Mutating a nanobody against a bacterial hydroxylase domain

The surface covered by this nanobody consisted mostly of loops, with a few strand residues among them, and it mixed aromatic and aliphatic side chains with polar groups. It belonged to an aspartyl/asparaginyl/proline hydroxylase domain-containing protein from unclassified Verrucomicrobiota.

The target sequence was: MSFLNSNAFTFLYPLEDYWKEIRAEYDAMASSSVKWQEPIHNGKWDVIGFRFLDQDLPENKLRAPITSAICDSIPGIHTYGFSIMKPGCEIHPHVGYSNKVLRGHLGLYSNPHSALKVGEDIRGWKEGEVFVFDDTTLHSAWNRGETTRVILLFDFDKS

The starting nanobody, 118 residues long, was: QVKLEESGGGLVQAGGSLRLSCAASGSTSSIAIMGWFRQAPGKEREFVADIWFSDGSTYYADSVKGRFTIYRDNYKNTVYLQMNSLKPEDTAVYYCNAAAKGIPGPYWGQGTQVTVSS

Predicted structure:
Amino acid sequence: MSFLNSNAFTFLYPLEDYWKEIRAEYDAMASSSVKWQEPIHNGKWDVIGFRFLDQDLPENKLRAPITSAICDSIPGIHTYGFSIMKPGCEIHPHVGYSNKVLRGHLGLYSNPHSALKVGEDIRGWKEGEVFVFDDTTLHSAWNRGETTRVILLFDFDKS
Amino acid sequence: QVKLEESGGGLVQAGGSLRLSCAASGSTSSIAIMGWFRQAPGKEREFVADIWFSDGSTYYADSVKGRFTIYRDNYKNTVYLQMNSLKPEDTAVYYCNAAAKGIPGPYWGQGTQVTVSS
């Protein structure tokens, strides 16, 4: 099963409880996004990072205190940031770097023409909903809609 | 920047052993994870094993558990994959990767071919 429900991870419930506050923090700092560094997309994928693999980005964290407080309380948290797919974004098939972690997405802004494929399974995002998957399975994503898709992306220990 | 160089690939008979090496150079003090993926002809790249530098913990794909061992030389920026009891299904290009603190994606090596004949 490629996608896991947040019900298996009760420590993620605060993300769904406070998703509107998290989205408001994104709204206030949206202009601070930078292009996603990996060359696995068509130039329309941006990020606002708070922590990447145990390295904090404190300037950004200070501007998102609610997001940071909730994510820092997640057991085994390694990485989190806002992942931004502009209209027309294509993220090419790729794999993550470690089988130790799971990746979660919290939907903040979405549209029906955006989706994530993990293995053979495809799904979109719902605002305020968390799902989890193993990103060492081949995955790709796209936004073929006319509005920007924004999520909170996070990596945490499997067990 | 981090550069990765794989070595140790080759042709081996089923049941045999190989040891792959991956040497990291450049800004290596920030490396937090090194590992191995593989890609067989006509298939997608798949996870094999990794080692986390913080505590030395290791993780393996189910298909290689008990046969492969990943380990690190703490005095060199080198990670090894000991591959025992090799099967034809292990035939692939093996890619080293490294993930660095503060960088949102991994660095990849160019790959080394492993061929297991029946």
């Amino acid at each position: 099963m490629s996608f896991l429900n947040s019900n298996a991870f009760t420590f993620l419930y605060p993300l769904e409880d406070y998703w509107k506050e998290i989205r408001a923090e994104y709204d206030a700092m949206a202009s601070s996004s930078v292009k996603w560094q990996e060359p696995i997309h068509n130039g329309k994928w941006d990020v606002i990072g708070f922590r990447f693999l145990d390295q904090d980005l404190p300037e950004n964290k200070l501007r998102a205190p609610i997001t940071s407080a909730i994510c820092d309380s997640i057991p085994g948290i390694h990485t989190y940031g806002f992942s931004i797919m502009k209209p027309g974004c294509e993220i090419h098939p790729h794999v993550g770097y470690s089988n130790k972690v799971l990746r979660g997405h919290l939907g903040l802004y979405s549209n029906p023409h955006s989706a994530l494929k993990v293995g053979e399974d495809i799904r979109g995002w719902k605002e305020g909903e968390v799902f989890v998957f193993d990103d060492t399975t081949l995955h790709s994503a796209w936004n073929r809609g006319e509005t920007t898709r924004v999520i909170l992306l996070f990596d945490f220990d499997k067990s | 920047q981090v550069k990765l160089e794989e070595s140790g690939g080759g042709l081996v008979q089923a049941g045999g052993s190989l040891r792959l090496s991956c040497a990291a150079s450049g800004s290596t003090s920030s490396i937090a994870i090194m590992g191995w993926f593989r890609q067989a002809p006509g298939k997608e790249r798949e996870f094999v094993a990794d080692i986390w530098f913080s505590d030395g913990s290791t993780y393996y794909a189910d298909s290689v558990k008990g046969r492969f061992t990943i380990y690190r030389d703490n005095y060199k920026n080198t990670v090894y994959l000991q591959m025992n009891s090799l099967k034809p299904e292990d035939t692939a290009v093996y890619y080293c990767n490294a993930a660095a603190k503060g960088i949102p994606g991994p660095y990849w090596g160019q790959g080394t071919q492993v061929t297991v004949s029946s």

All structures and binding outcomes here were predicted from a model of the interface, and none was measured. Residues were numbered sequentially along each chain, without an antibody numbering scheme. Each candidate was built on, and compared with, the best design so far, called the working design.

The first candidate combined D50→N in the nanobody's CDR2 with G105→R in CDR3. D50 had hydrogen-bonded to target S98 and the backbone of target N99, while G105 had grazed target E38. In silico, the pair was expected to lower affinity. The model could not place the variant reliably, so the starting design stayed. Losing the aspartate's charge might have weakened its hydrogen bonds, or arginine might have crowded the loop.

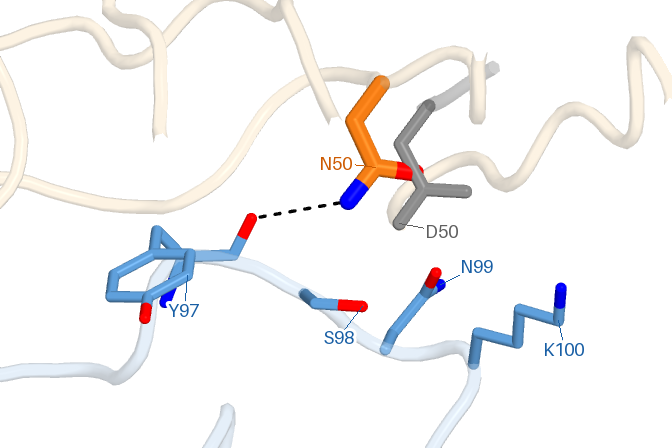
Nanobody D50→N is shown with the old side chain in gray, the new one in orange, and target Y97, S98, N99 and K100 in blue. In every panel, a dashed line is a polar contact in that particular model; some don't hold up in repeat predictions, and the text doesn't count them.

Next came D50→P with K101→S, replacing the same aspartate and a CDR3 lysine that had lightly touched target F52, L53 and Q55. With these mutations, predicted binding suffered. No dependable pose emerged, and both were dropped. Proline's side chain cannot form hydrogen bonds, a plausible cost here, although the lysine's share was unknown.

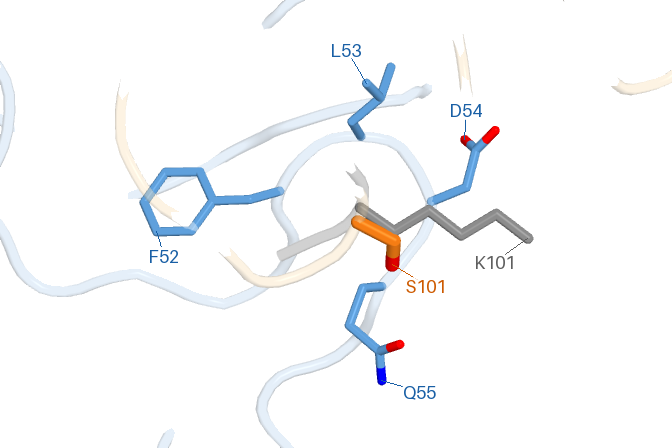
K101→S is overlaid on the earlier design's pose, beside target F52, L53, D54 and Q55.

Within CDR3, I103→Y was paired with P104→V. I103 had only brushed target Q37 and F52, whereas P104 had rested against target W36 and F52. In simulations, this variant was predicted to bind less favorably than the working design and was set aside. Its placement was uncertain. Proline stiffens a loop and sits well against aromatic rings, so valine may have been a poor substitute.

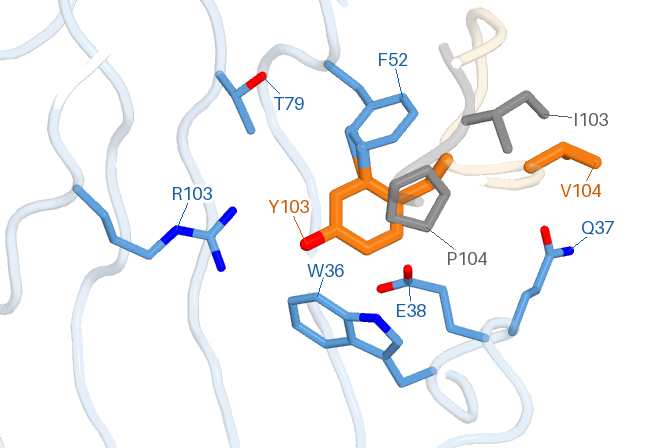
I103→Y and P104→V are shown with target W36, Q37, E38 and F52.

Another candidate carried I33→V in CDR1 and A100→L in CDR3. I33 had leaned on target L53 and Y97, and A100 had just reached that leucine. In silico, affinity was expected to rise, and this became the working design. Both new side chains made only glancing contacts, but nanobody W52 now met target Y97. The smaller valine may have let the interface settle differently, though neither mutation was tested alone.

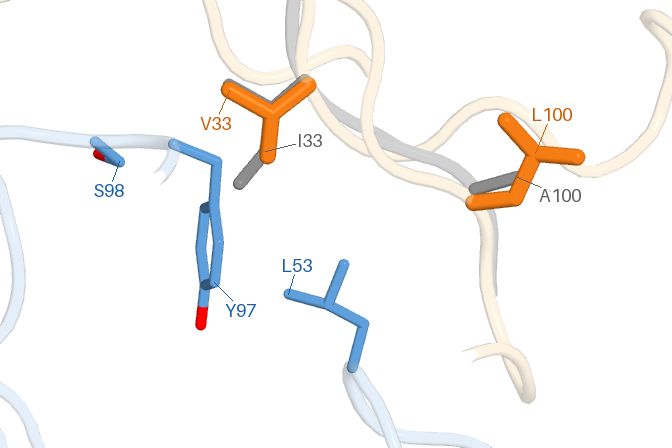
I33→V and A100→L appear beside target L53, Y97 and S98.

L100→I and P104→M then changed a residue at the fringe of target L53 and the proline lying against target W36 and F52. Modelled binding suffered, and neither was kept. I100 stayed peripheral, while M104 retained both aromatic partners and added target T79. These contacts did not explain the decline, which might have reflected a loss of proline's rigidity.

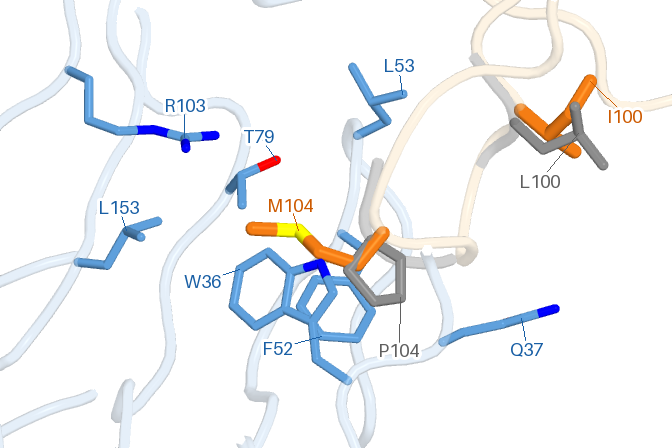
P104→M and L100→I are drawn with target residues including W36, F52, L53 and T79.

The next candidate joined D50→A, at the hydrogen-bonding partner of target S98 and N99, to L100→Y, at the edge of target L53. In simulations, it was predicted to bind far less favorably than the working design and was discarded. The model found no convincing arrangement. Alanine could not have supplied the aspartate's side-chain bonds, and the bulky tyrosine may have added a cost.

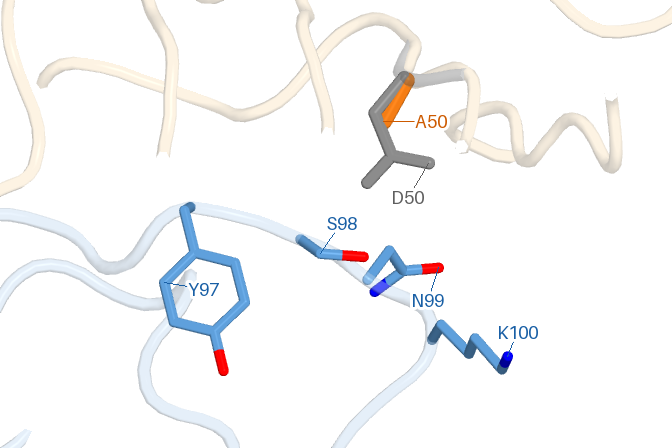
D50→A is overlaid on the earlier design's pose, near target Y97, S98, N99 and K100.

M34→S in CDR1 came with P106→N in CDR3. M34 had made no consistent target contact, and P106 had lain against target Y97. In silico, the pair was expected to raise affinity greatly, and it entered the working design. N106 kept the tyrosine contact, hydrogen-bonded to the backbone of target G96, and used its own backbone to bond with target E38. Nanobody V33 now rested on target Y97, and nanobody N97 recovered a hydrogen bond to that tyrosine's backbone. Unlike proline, asparagine offers both a backbone NH and a polar side chain, which probably suited this site. S34 still had no steady contact but could have helped indirectly.

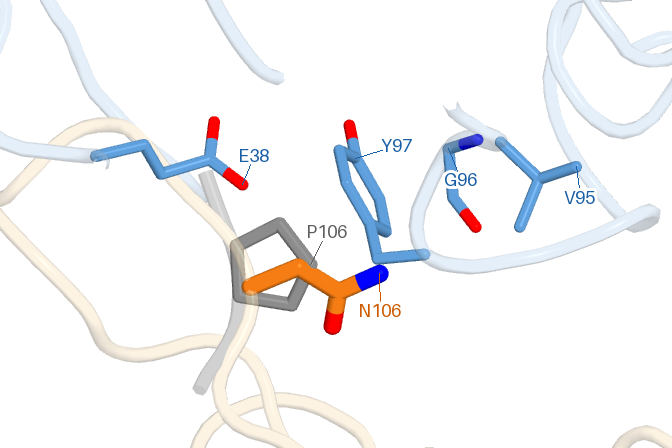
P106→N is shown among target E38, V95, G96 and Y97.

V33→L and G105→A each added one carbon. V33 had sat against target Y97, and G105 had skimmed target W36 and E38. Predicted binding suffered badly, and the working design stood. Without a trustworthy pose the cause was unclear, but CDR3 may have needed glycine's small size or backbone freedom at position 105.

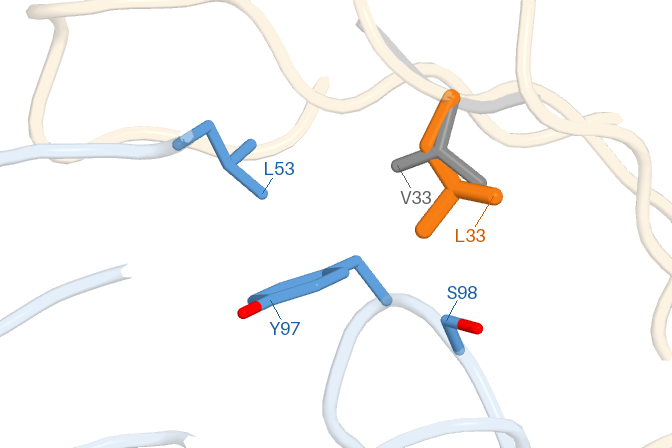
V33→L is overlaid on the earlier design's pose, next to target L53, Y97 and S98.

K101→D was then combined with P104→W. In the working design, K101 lay against target Q55, and P104 against target W36 and F52. The variant was computed to bind far less favorably and was dropped. It could not be positioned with confidence. Reversing a charge and exchanging a compact ring for a large one could each have disturbed the loop.

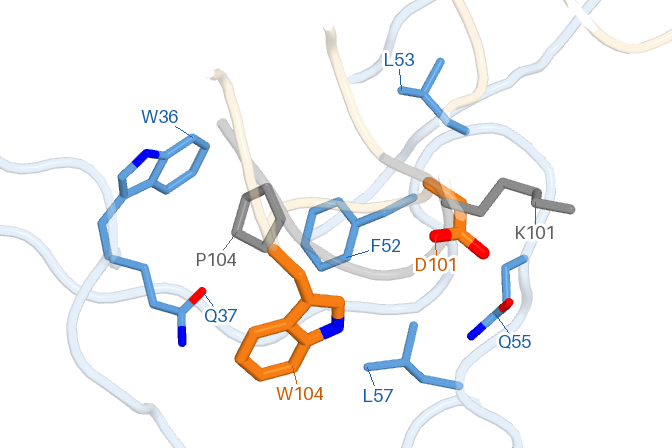
K101→D and P104→W are overlaid on the earlier design's pose, with target W36, F52, L53 and Q55.

K101→D, beside target Q55, was also tried with N106→A, which replaced the asparagine contacting target E38, G96 and Y97. In silico, affinity was expected to fall sharply, so neither was retained. Again the pose was unresolved. The repeated result cast suspicion on a negative charge at position 101, but losing the asparagine's amide could also have accounted for it.

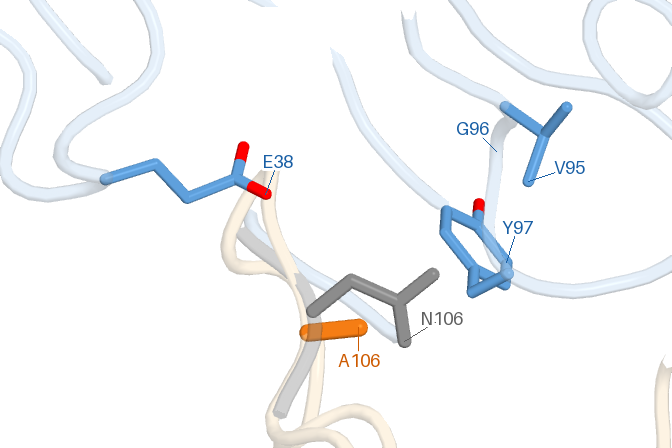
N106→A is overlaid on the earlier design's pose, among target E38, V95, G96 and Y97.

A99→P and L100→F altered CDR3 neighbors, the first nestled against target Y97 and the second scarcely reaching target L53. Computed binding suffered heavily, and the pair was rejected. P99 touched both target residues and F100 remained marginal, so lost contacts were no explanation. Proline may have strained the backbone, or position 100 may have accommodated an aromatic ring poorly.

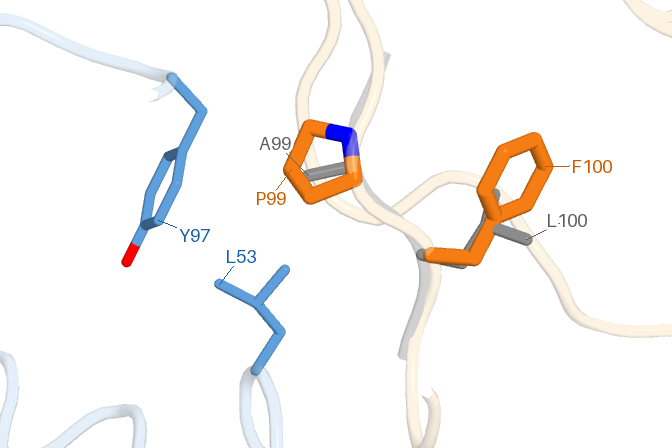
A99→P and L100→F appear with target L53 and Y97.

In CDR2, D50→T accompanied W52→Q. Both original residues had hydrogen-bonded to target S98, and W52 had also spread across target L53, H78, Y97, K100 and V101. In simulations, this variant was predicted to bind far less favorably than the working design and went no further. No reliable complex was obtained. Glutamine probably could not replace the broad indole surface, and threonine lacked the aspartate's reach and charge.

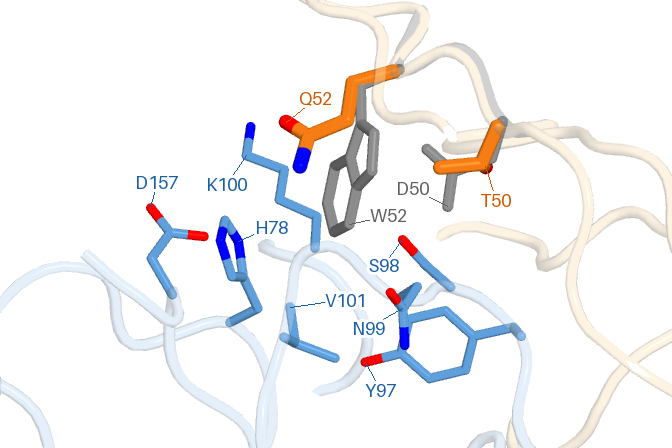
W52→Q and D50→T are overlaid on the earlier design's pose, with target H78 and Y97 through V101.

V33→L returned, this time with G102→F in CDR3. V33 had contacted target Y97, and G102 had shared a backbone-to-backbone hydrogen bond with target F52. In silico, affinity was expected to stay about the same, and the working design was kept. L33 reached target L53 as well as Y97, while F102 traded the backbone bond for contact with target Q55. Nanobody W52 lost its hold on target S98, so gains and losses may have cancelled. Leucine's apparent tolerance here pointed to G105→A as the likelier problem in the earlier pairing.

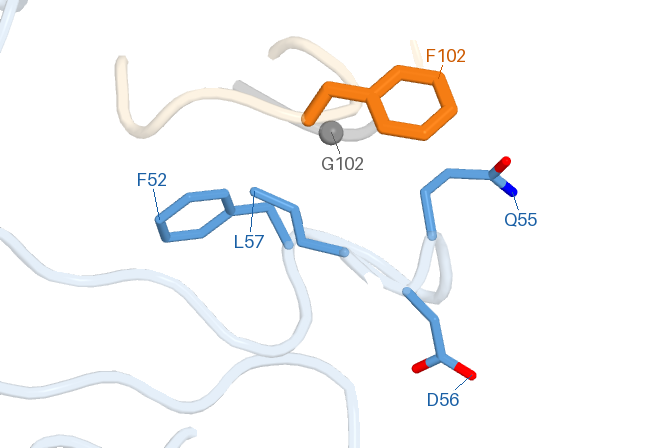
G102→F is shown beside target F52, Q55, D56 and L57.

N97→L and L100→V followed in CDR3. Nanobody N97 had hydrogen-bonded to the backbone of target Y97, and L100 had grazed target L53. With this pair, predicted binding improved, giving a new working design. L97 lay against the tyrosine, and V100 stayed peripheral. Nanobody F47 gained contact with target T136, while nanobody F37 and N106 no longer pressed on target Y97. Nonpolar contact with the tyrosine may have been worth more than the hydrogen bond, although valine could have contributed too.

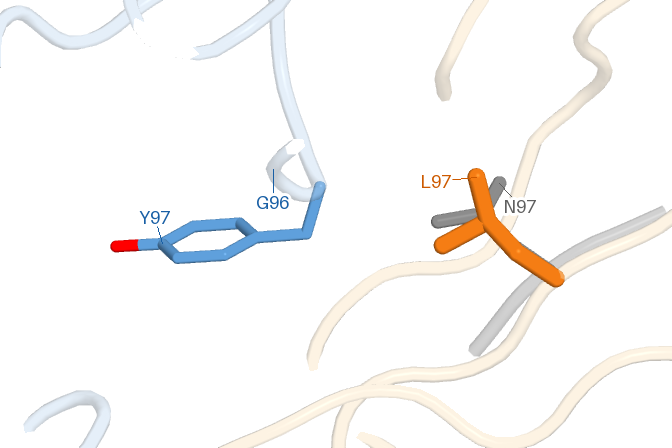
N97→L is drawn with target G96 and Y97.

G102→A was paired with P104→V, changing the glycine bonded to the backbone of target F52 and the proline resting on target W36 and F52. In simulations, the variant was predicted to bind far less favorably than the working design and was not adopted. V104 kept both aromatic contacts, but A102 lost the backbone bond, and nanobody N106 lost its bond to target G96. A change in loop shape probably spread beyond the mutated residues.

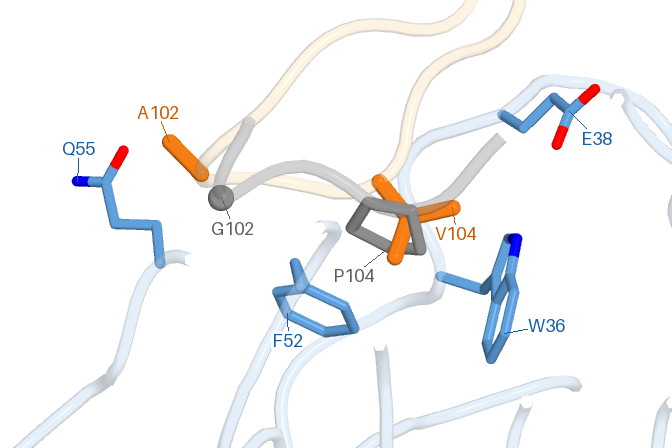
P104→V and G102→A appear with target W36, E38, F52 and Q55.

The best design overall therefore carried I33→V, M34→S, N97→L, A100→V and P106→N. It was predicted to bind far better than the starting nanobody, with a confidently modelled interface.

Its sequence was: QVKLEESGGGLVQAGGSLRLSCAASGSTSSIAVSGWFRQAPGKEREFVADIWFSDGSTYYADSVKGRFTIYRDNYKNTVYLQMNSLKPEDTAVYYCLAAVKGIPGNYWGQGTQVTVSS

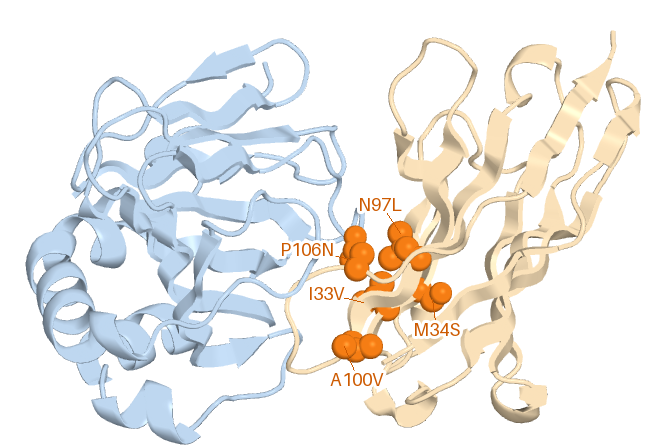
The whole final complex is shown with the target in pale blue, the nanobody in pale orange, and side chains differing from the start as orange spheres.

Taken together, the predictions favored a binder that surrounded target Y97 with modest nonpolar side chains, supplied by V33, L97 and A99. They favored polar partners for the neighboring target residues, with nanobody D50 bonding to target S98 and N99, and nanobody N106 to target E38 and the backbone of target V95 and G96. The broad aromatic ring of nanobody W52 bridged several target segments, while framework F37, F47 and W108 extended the interface. Opposite target W36 and F52, the preferred CDR3 kept G102, P104 and G105, apparently as much for shape as for contact.

Because mutations always came in pairs, the cautions remained inferences. The predictions disfavored candidates that replaced nanobody D50, W52, P104 or G105, or that introduced proline at 99, an aromatic ring at 100, aspartate at 101 or alanine at 106. They favored preserving the CDR2 anchors and the CDR3 turn while refining the fit around the target's tyrosine loop.